# Mutating a minibinder against a HAD hydrolase-like protein

The target was a HAD hydrolase-like protein from the Parcubacteria group.

Target sequence: MSQLNLIFDFDGVIGDTWDSVVVANVKNNNLSGPEEAISGMNKYFSSRPDHAKDTTLSNEVLKERELSTIEFGKILLNEGFDLFNDFVHEIEKISTPNKAIVSRGSIVYIEPALAKTNISPTHILSYENHHSKEEKIEQVCKDWGVKVSEVYYFTDTLSDIYELQNFIAKDKLIGVTWGFCTKEQLLEELSPDHILDTAKDFDKLFYPKQKP

Starting binder sequence: MTEKEKYRNEFFSEFYKLLREFREKNGVKRKDPIPDEFEDVINEFEDEKGEKYSEFFDILKEFGIEYFL

Backbone model:
Amino acid sequence: MSQLNLIFDFDGVIGDTWDSVVVANVKNNNLSGPEEAISGMNKYFSSRPDHAKDTTLSNEVLKERELSTIEFGKILLNEGFDLFNDFVHEIEKISTPNKAIVSRGSIVYIEPALAKTNISPTHILSYENHHSKEEKIEQVCKDWGVKVSEVYYFTDTLSDIYELQNFIAKDKLIGVTWGFCTKEQLLEELSPDHILDTAKDFDKLFYPKQKP
Amino acid sequence: MTEKEKYRNEFFSEFYKLLREFREKNGVKRKDPIPDEFEDVINEFEDEKGEKYSEFFDILKEFGIEYFL
């Protein structure tokens, strides 16, 4: 039986951060209130990313984004958020050393949250690493000595699915329904077999034909 | 930061804190319908802070609580 290689997004997968992200958007961007934040978040997380724009940004713009992201992350840390404890528990139970976090969020809120768990990831790759999710996943694969075809990636957003669907093996790009995007949105791109309705569905990915 | 921006930030930080605490206490996930009892929590918040945050309580009443969930 091959070793499991598990890579997770943080927000909406492990961290129940939606409400805190709404507040952080209002505060960090001086929005009039949550309506504007929620509208922007719904659009952003359901949209196809434009990788060409990212590759054309100046170092000054990238530095400004990093500083803004750190300040945003400090707000998240201050506001607080819960973890999806049922899923955290399932991750902790899986007997593999190969667990990693790959996120666009800041280390300033992600690392302290993970320190409260027994997940013990080998990597926490965050916004501060300045690489795409593909590049971050490639680095994790290199360090683990595995191929990209051998890793799972767990996400809650259509945006991640659009970004990674030609990179992660189709049967290993997994959507979770308890995060930012709805199950209906995830089904636009994923088979029902690659969507977790609950944390307990996690075992089904690795141990098919376990009794009902 | 303007005074209005300060009060807006305080109001919504407290609103989402109350919402998070209510959900945890009652076993409600974000995508589940919010029980009507959350309105009691908001009414108590308004009883305590209604004058200070009147403009923002008006916003909640205009759009409805579920709009901000």

All structures here, and all effects on binding, are computational estimates rather than measurements.

## F63M

As a variant of the starting design, F63M was predicted to be a much stronger binder. With Phe63 in its second helix, the binder could not be placed reliably on the target. With Met63, it took up a defined position, and the new side chain rested against the target's Glu35. A flexible, unbranched chain may have fitted here more easily than a rigid aromatic ring. This variant became the current lead.

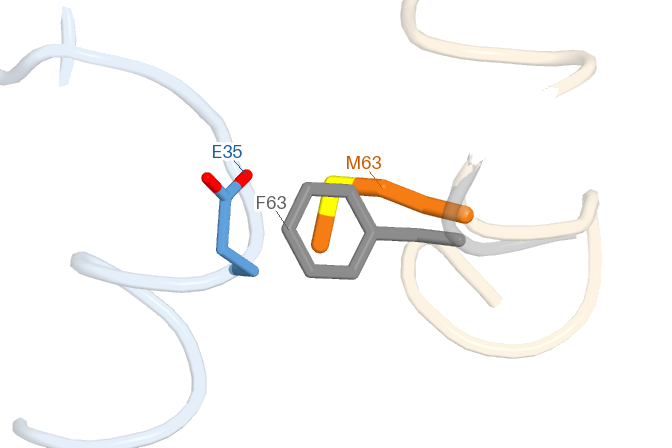
F63M beside the target's Glu35, with the old side chain in gray, the new one in orange and target residues in blue. Dashes in these pictures mark polar contacts in a single prediction; only those that persist from model to model count as bonds in the text.

## K31L

Put simply, K31L was predicted to make the binder stick far less tightly. In the current lead, Lys31 reached from a binder loop to hydrogen-bond with the target's backbone at Thr177, Gly179 and Cys181. Lysine's ammonium group suits exposed backbone carbonyls, whereas a leucine side chain cannot donate hydrogen bonds. That probably explains why the variant had no dependable binding mode. Lys31 stayed.

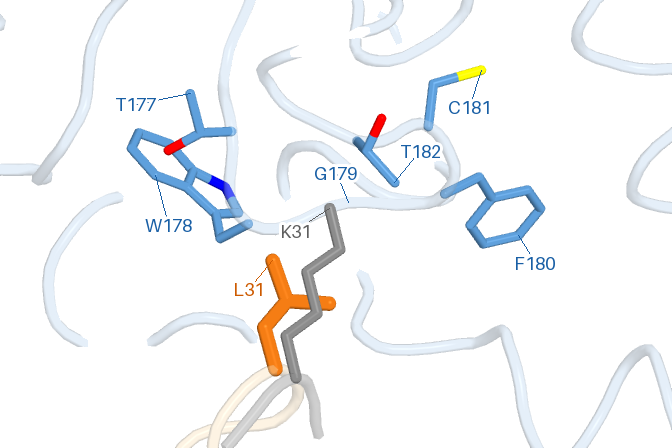
K31L overlaid on the current lead's pose, beside the target loop from Thr177 to Thr182.

## Y16W

Introduced into the current lead, Y16W was a major setback for predicted binding. Tyr16, in the binder's first helix, nestled against the target's Asp19, Val22, Val23 and Pro34, a largely nonpolar patch well suited to a ring. Tryptophan is aromatic too, yet it left the binder's placement uncertain, perhaps because its larger, fused rings were a poor match in shape. The mutation was dropped.

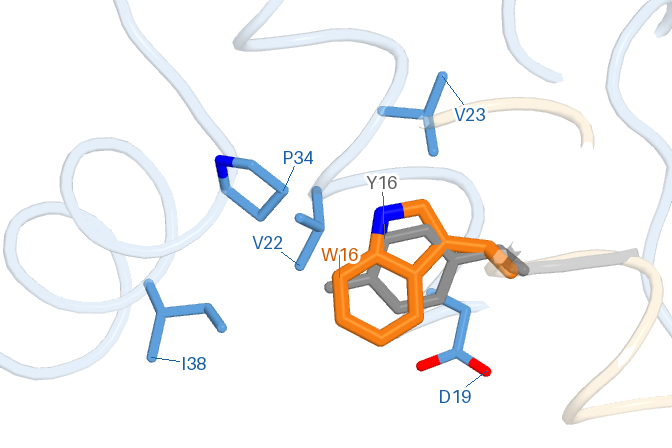
Y16W superimposed on the current lead's pose, with the target's Asp19, Val22, Val23, Pro34 and Ile38.

## R20N

The R20N variant was a much weaker binder than the current lead in the predictions. Arg20, also in the binder's first helix, hydrogen-bonded to the backbone of the target's Glu79 and lay against its Asp82. With asparagine, no convincing complex formed. Asparagine can donate hydrogen bonds, but it likely lacked the reach and positive charge to engage this acidic stretch. Arg20 was kept.

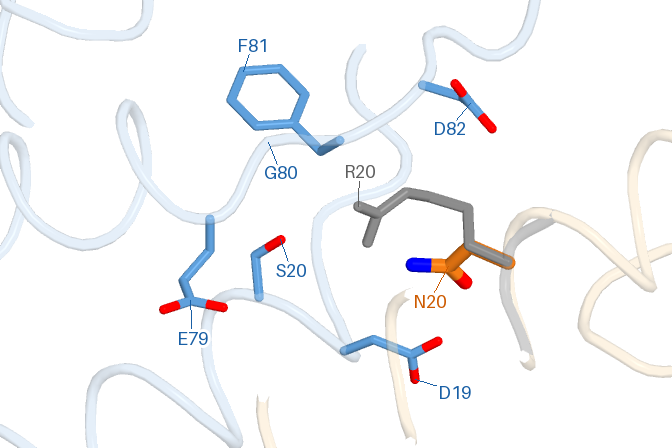
R20N overlaid on the current lead's pose, near target residues including Glu79, Gly80 and Asp82.

## R8H/Y16L

Together, R8H and Y16L were expected to make the binder hold on far less tightly. Arg8, in the first helix, lay along the target's Val26, Asn30, Leu31 and Ser32, hydrogen-bonding to Asn30 and the Leu31 backbone. Histidine offered less reach, while leucine removed the binder's Tyr16 ring from the patch around the target's Val22 and Val23. The variant had no clear position on the target and was set aside. Either mutation, or both, could have been responsible.

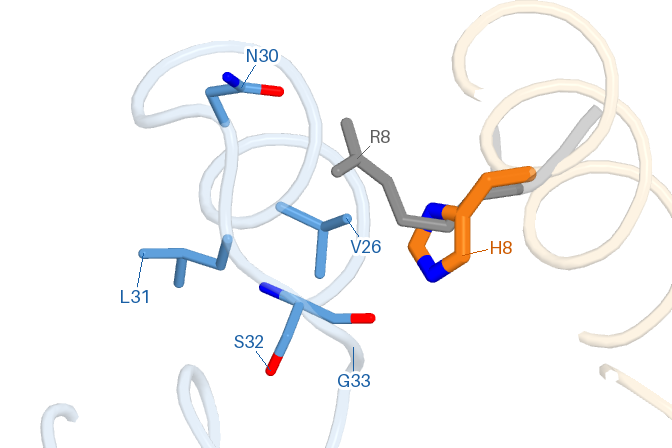
R8H superimposed on the current lead's pose, with the target's Val26 and Asn30 through Gly33.

## F12Q

In this binder, F12Q was a large step backward for computed binding. Phe12, in the first helix, sat against the target's Pro34, and aromatic faces often pair well with proline rings. Glutamine replaced that face with a flexible polar group, a plausible reason why the binder no longer docked in a defined way. The current lead was unchanged.

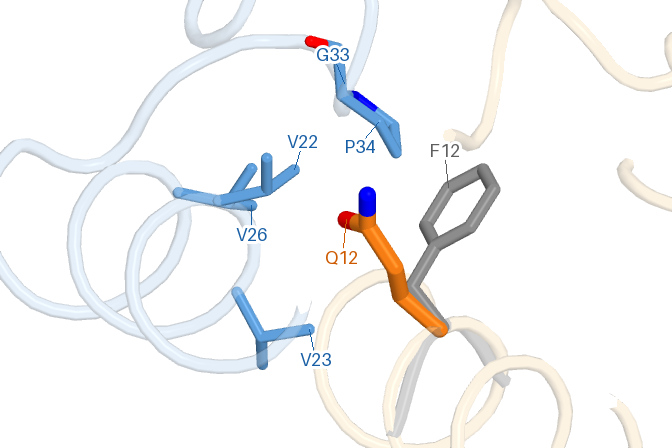
F12Q overlaid on the current lead's pose, with the target's Val22, Val23, Val26, Gly33 and Pro34.

## N9Y/R30M

As a variant of the current lead, N9Y/R30M was predicted to bind far more weakly. Asn9, in the binder's first helix, touched the target's Lys27. Arg30, in the binder's loop, leaned on the target's Trp18 and hydrogen-bonded to its Gly179 backbone. After the mutations, the arrangement of the complex was uncertain. Tyrosine may have crowded its neighbors, and methionine could not supply arginine's hydrogen bond, but their effects could not be separated. Neither was carried forward.

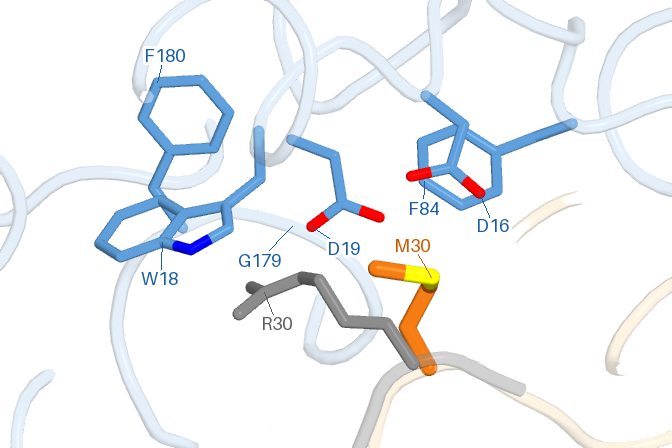
R30M superimposed on the current lead's pose, near target residues including Trp18, Gly179 and Phe180.

## Y16S

In short, Y16S made the modelled binder stick much less tightly. Serine kept a hydroxyl but gave up the ring with which the binder's Tyr16 covered the target's Asp19, Val22, Val23 and Pro34, and no reliable complex emerged. Alongside Y16W, this suggested that the patch preferred a ring of about tyrosine's size, with both larger and smaller side chains fitting poorly. Tyr16 remained.

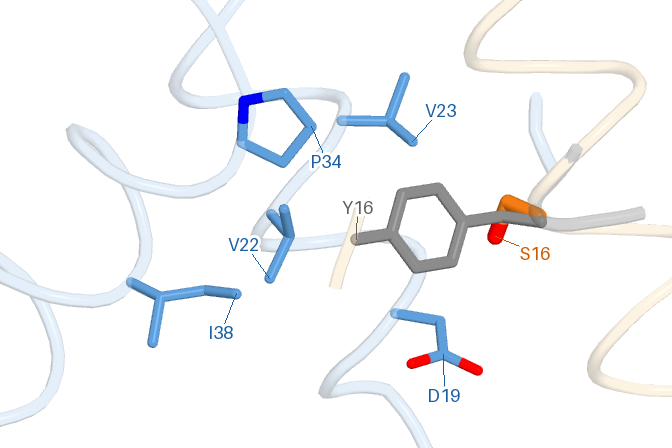
Y16S with the target's Asp19, Val22, Val23, Pro34 and Ile38.

## L19A

Introduced into the current lead, L19A was a severe setback for predicted binding. Leu19, in the first helix, only grazed the target's Asp19, yet alanine left the binder without a well-defined placement. So light a contact does not explain the result. Leucine may instead have supported the binder's own fold or held neighboring side chains in position. Leu19 was retained.

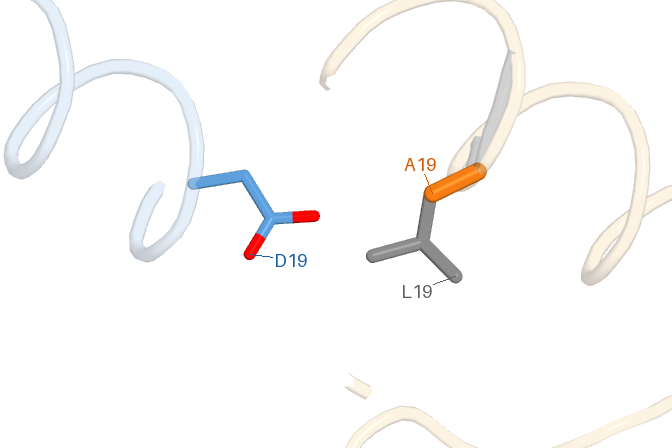
L19A overlaid on the current lead's pose, beside the target's Asp19.

## M63K

The M63K variant was predicted to be a stronger binder than the current lead. Met63, in the second helix, had rested on the target's Glu35, whereas Lys63 made no lasting contact with the target, so direct contacts do not account for the gain. Lysine is flexible and unbranched like methionine, and its positive charge may have been favorable near that glutamate even at a distance. This variant became the current lead.

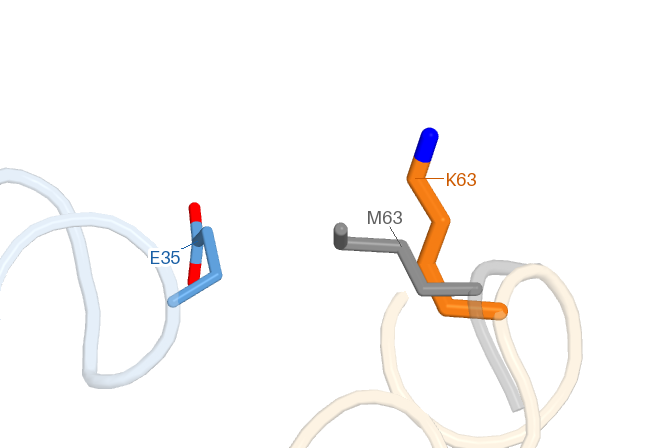
M63K beside the target's Glu35.

## R8I

Put simply, R8I was expected to loosen the binder's grip greatly. The binder's Arg8 stretched across the target's Val26 and Asn30 through Ser32, with hydrogen bonds to Asn30 and the Leu31 backbone. Isoleucine is shorter, branched near the backbone and entirely nonpolar, so it probably could replace neither the reach nor the bonding. The variant gave no trustworthy binding mode and was dropped.

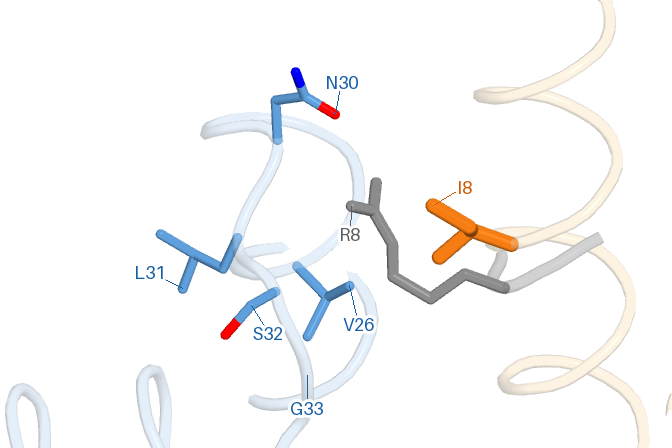
R8I superimposed on the current lead's pose, with the target's Val26 and Asn30 through Gly33.

## N9Q

In the current lead, N9Q was a large setback for computed binding. Like Asn9 before it, the binder's Gln9 touched the target's Lys27, and it added a hydrogen bond to the target's Asn30. The binder's Arg8 also gained a hydrogen bond to the target's Ser32 backbone.

However, Arg8 lost its contact with the target's Val26, and the binder's Ser13 lost its hydrogen bond to the target's Lys27. The longer side chain seems to have rearranged its surroundings at a cost that the new bonds did not repay. Asn9 stayed.

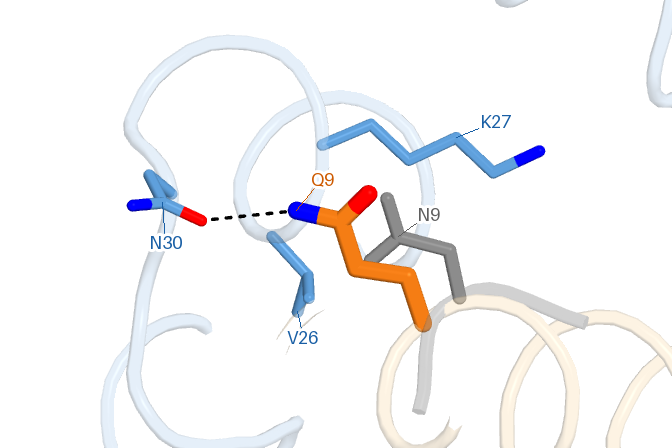
N9Q with the target's Val26, Lys27 and Asn30.

## R8L

As a variant of the current lead, R8L was a far weaker binder in the predictions. Where the binder's Arg8 had gripped the target loop around Asn30 and Leu31, leucine gave no clear docking arrangement. Leucine is more comfortable in a helix than isoleucine, so the shared outcome pointed to the loss of arginine's length and polar tip more than to a disturbed helix. Arg8 was kept.

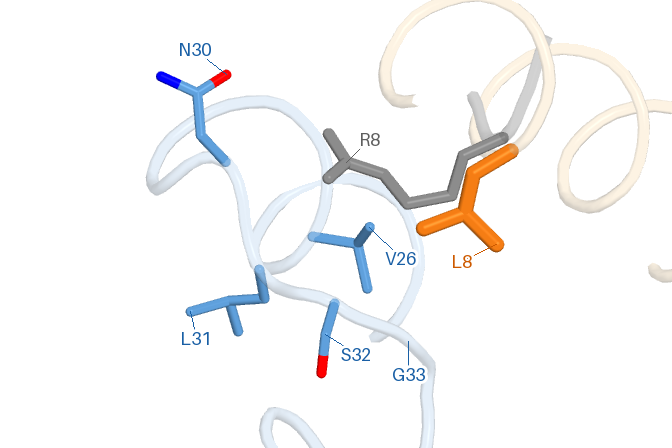
R8L with the target's Val26 and Asn30 through Gly33.

## E24D/R30K

Together, E24D and R30K were predicted to make the binder stick much less tightly. Glu24, in the first helix, sat close to the target's similarly charged Asp82, while the shorter Asp24 made no persistent contact. In the binder's loop, Lys30 still lay against the target's Trp18 and formed salt bridges with its Asp16 and Asp19. The binder's Tyr67 also gained a hydrogen bond to the target's Glu35.

Against that, the hydrogen bonds from the binder's Arg30 and Lys31 to the target's backbone at Gly179 and Cys181, respectively, disappeared. They may have mattered more than the new salt bridges, although neither mutation was tested alone. The pair was set aside.

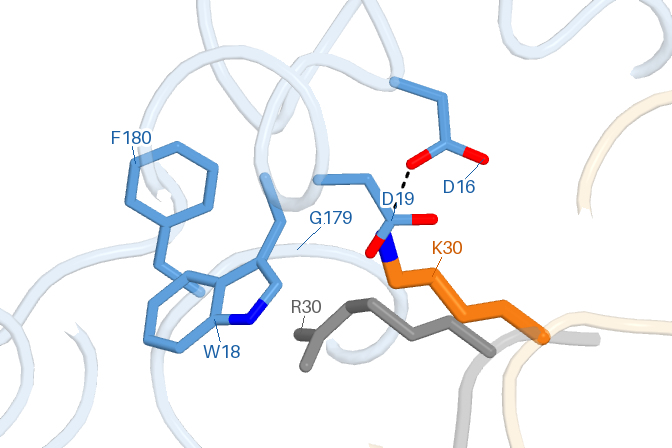
R30K with the target's Asp16, Trp18, Asp19, Gly179 and Phe180.

## F12Y/E24K

Introduced into the current lead, F12Y/E24K was an improvement for predicted binding. The binder's Tyr12 preserved the ring contact with the target's Pro34 and extended it to Gly33. At binder position 24, lysine turned a likely repulsion from the target's Asp82 into a salt bridge.

Elsewhere, the binder's Lys63 now formed a salt bridge with the target's Glu35, while its Arg20 no longer lay against the target's Asp82. Better charge matching and broader ring contact could both have helped, and neither mutation can take the credit alone. Both were carried forward into the current lead.

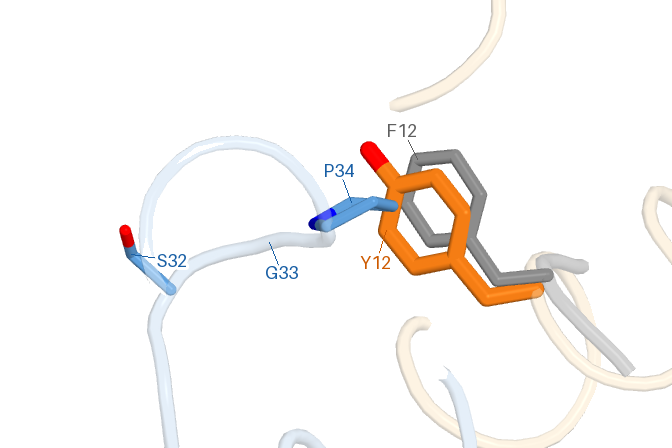
F12Y with the target's Ser32, Gly33 and Pro34.

## E5L/Y12F

The E5L/Y12F variant was predicted to be a much weaker binder than the current lead. Glu5, early in the binder's first helix, had touched and hydrogen-bonded to the target's Asn30, whereas Leu5 found no consistent partner. The binder's Phe12 kept contact with the target's Pro34 but not Gly33, and its Arg8 stopped packing against the target's Asn30 and Leu31.

Because earlier leads had tolerated Phe12, losing Glu5 is a plausible cause, though this variant did not isolate it. Neither mutation was kept.

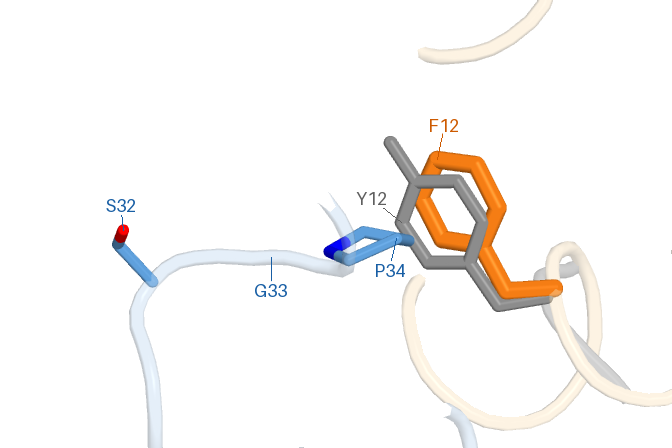
Y12F with the target's Ser32, Gly33 and Pro34.

## The best design: F12Y/E24K/F63K

The best design overall differed from the start by F12Y/E24K/F63K, with position 63 having passed through methionine. It was predicted to bind far better than the starting design, and its interface was modelled with confidence.

Final binder sequence: MTEKEKYRNEFYSEFYKLLREFRKKNGVKRKDPIPDEFEDVINEFEDEKGEKYSEFFDILKEKGIEYFL

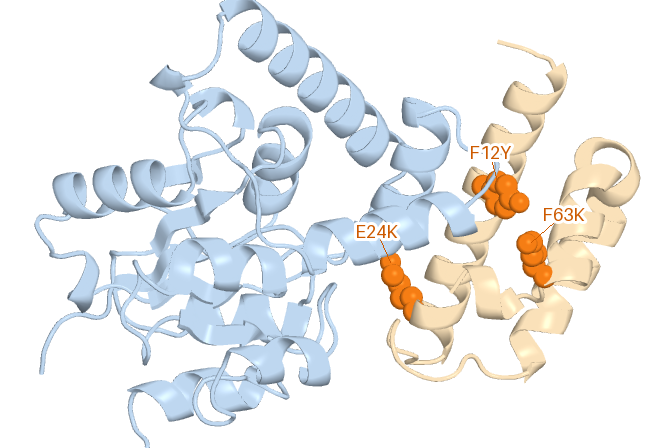
The whole final complex, with the target in pale blue, the binder in pale orange and the side chains that differ from the start as orange spheres.

## What this target wants from a binder

The predictions favor an interface carried by the binder's first helix and the loop after it. At its center, they favor tyrosine at binder position 16, against the target's Val22, Val23 and Pro34, and an aromatic ring at position 12, tyrosine in the best design, against the target's Gly33 and Pro34.

Around those rings, they favor long, basic side chains that reach the target's backbone. The binder's Arg8 met the target at Leu31, Arg20 at Glu79 and Gly80, Arg30 at Gly179 and Phe180, and Lys31 at Thr177, Gly179 and Cys181. The evidence for Arg30 came only from paired mutations, as did that for the binder's Glu5 beside the target's Asn30. Positive charge also appears to suit the target's acidic Asp19, Asp82 and Glu35, which paired with the binder's Arg23, Lys24 and Lys63, respectively.

The predictions argue against resizing the binder's Tyr16, removing the ring at position 12, or replacing the backbone-binding side chains with shorter or nonpolar ones. They also favor keeping the binder's Asn9 and Leu19 despite their modest contacts, and caution against adding hydrogen bonds or salt bridges at the expense of those already in place.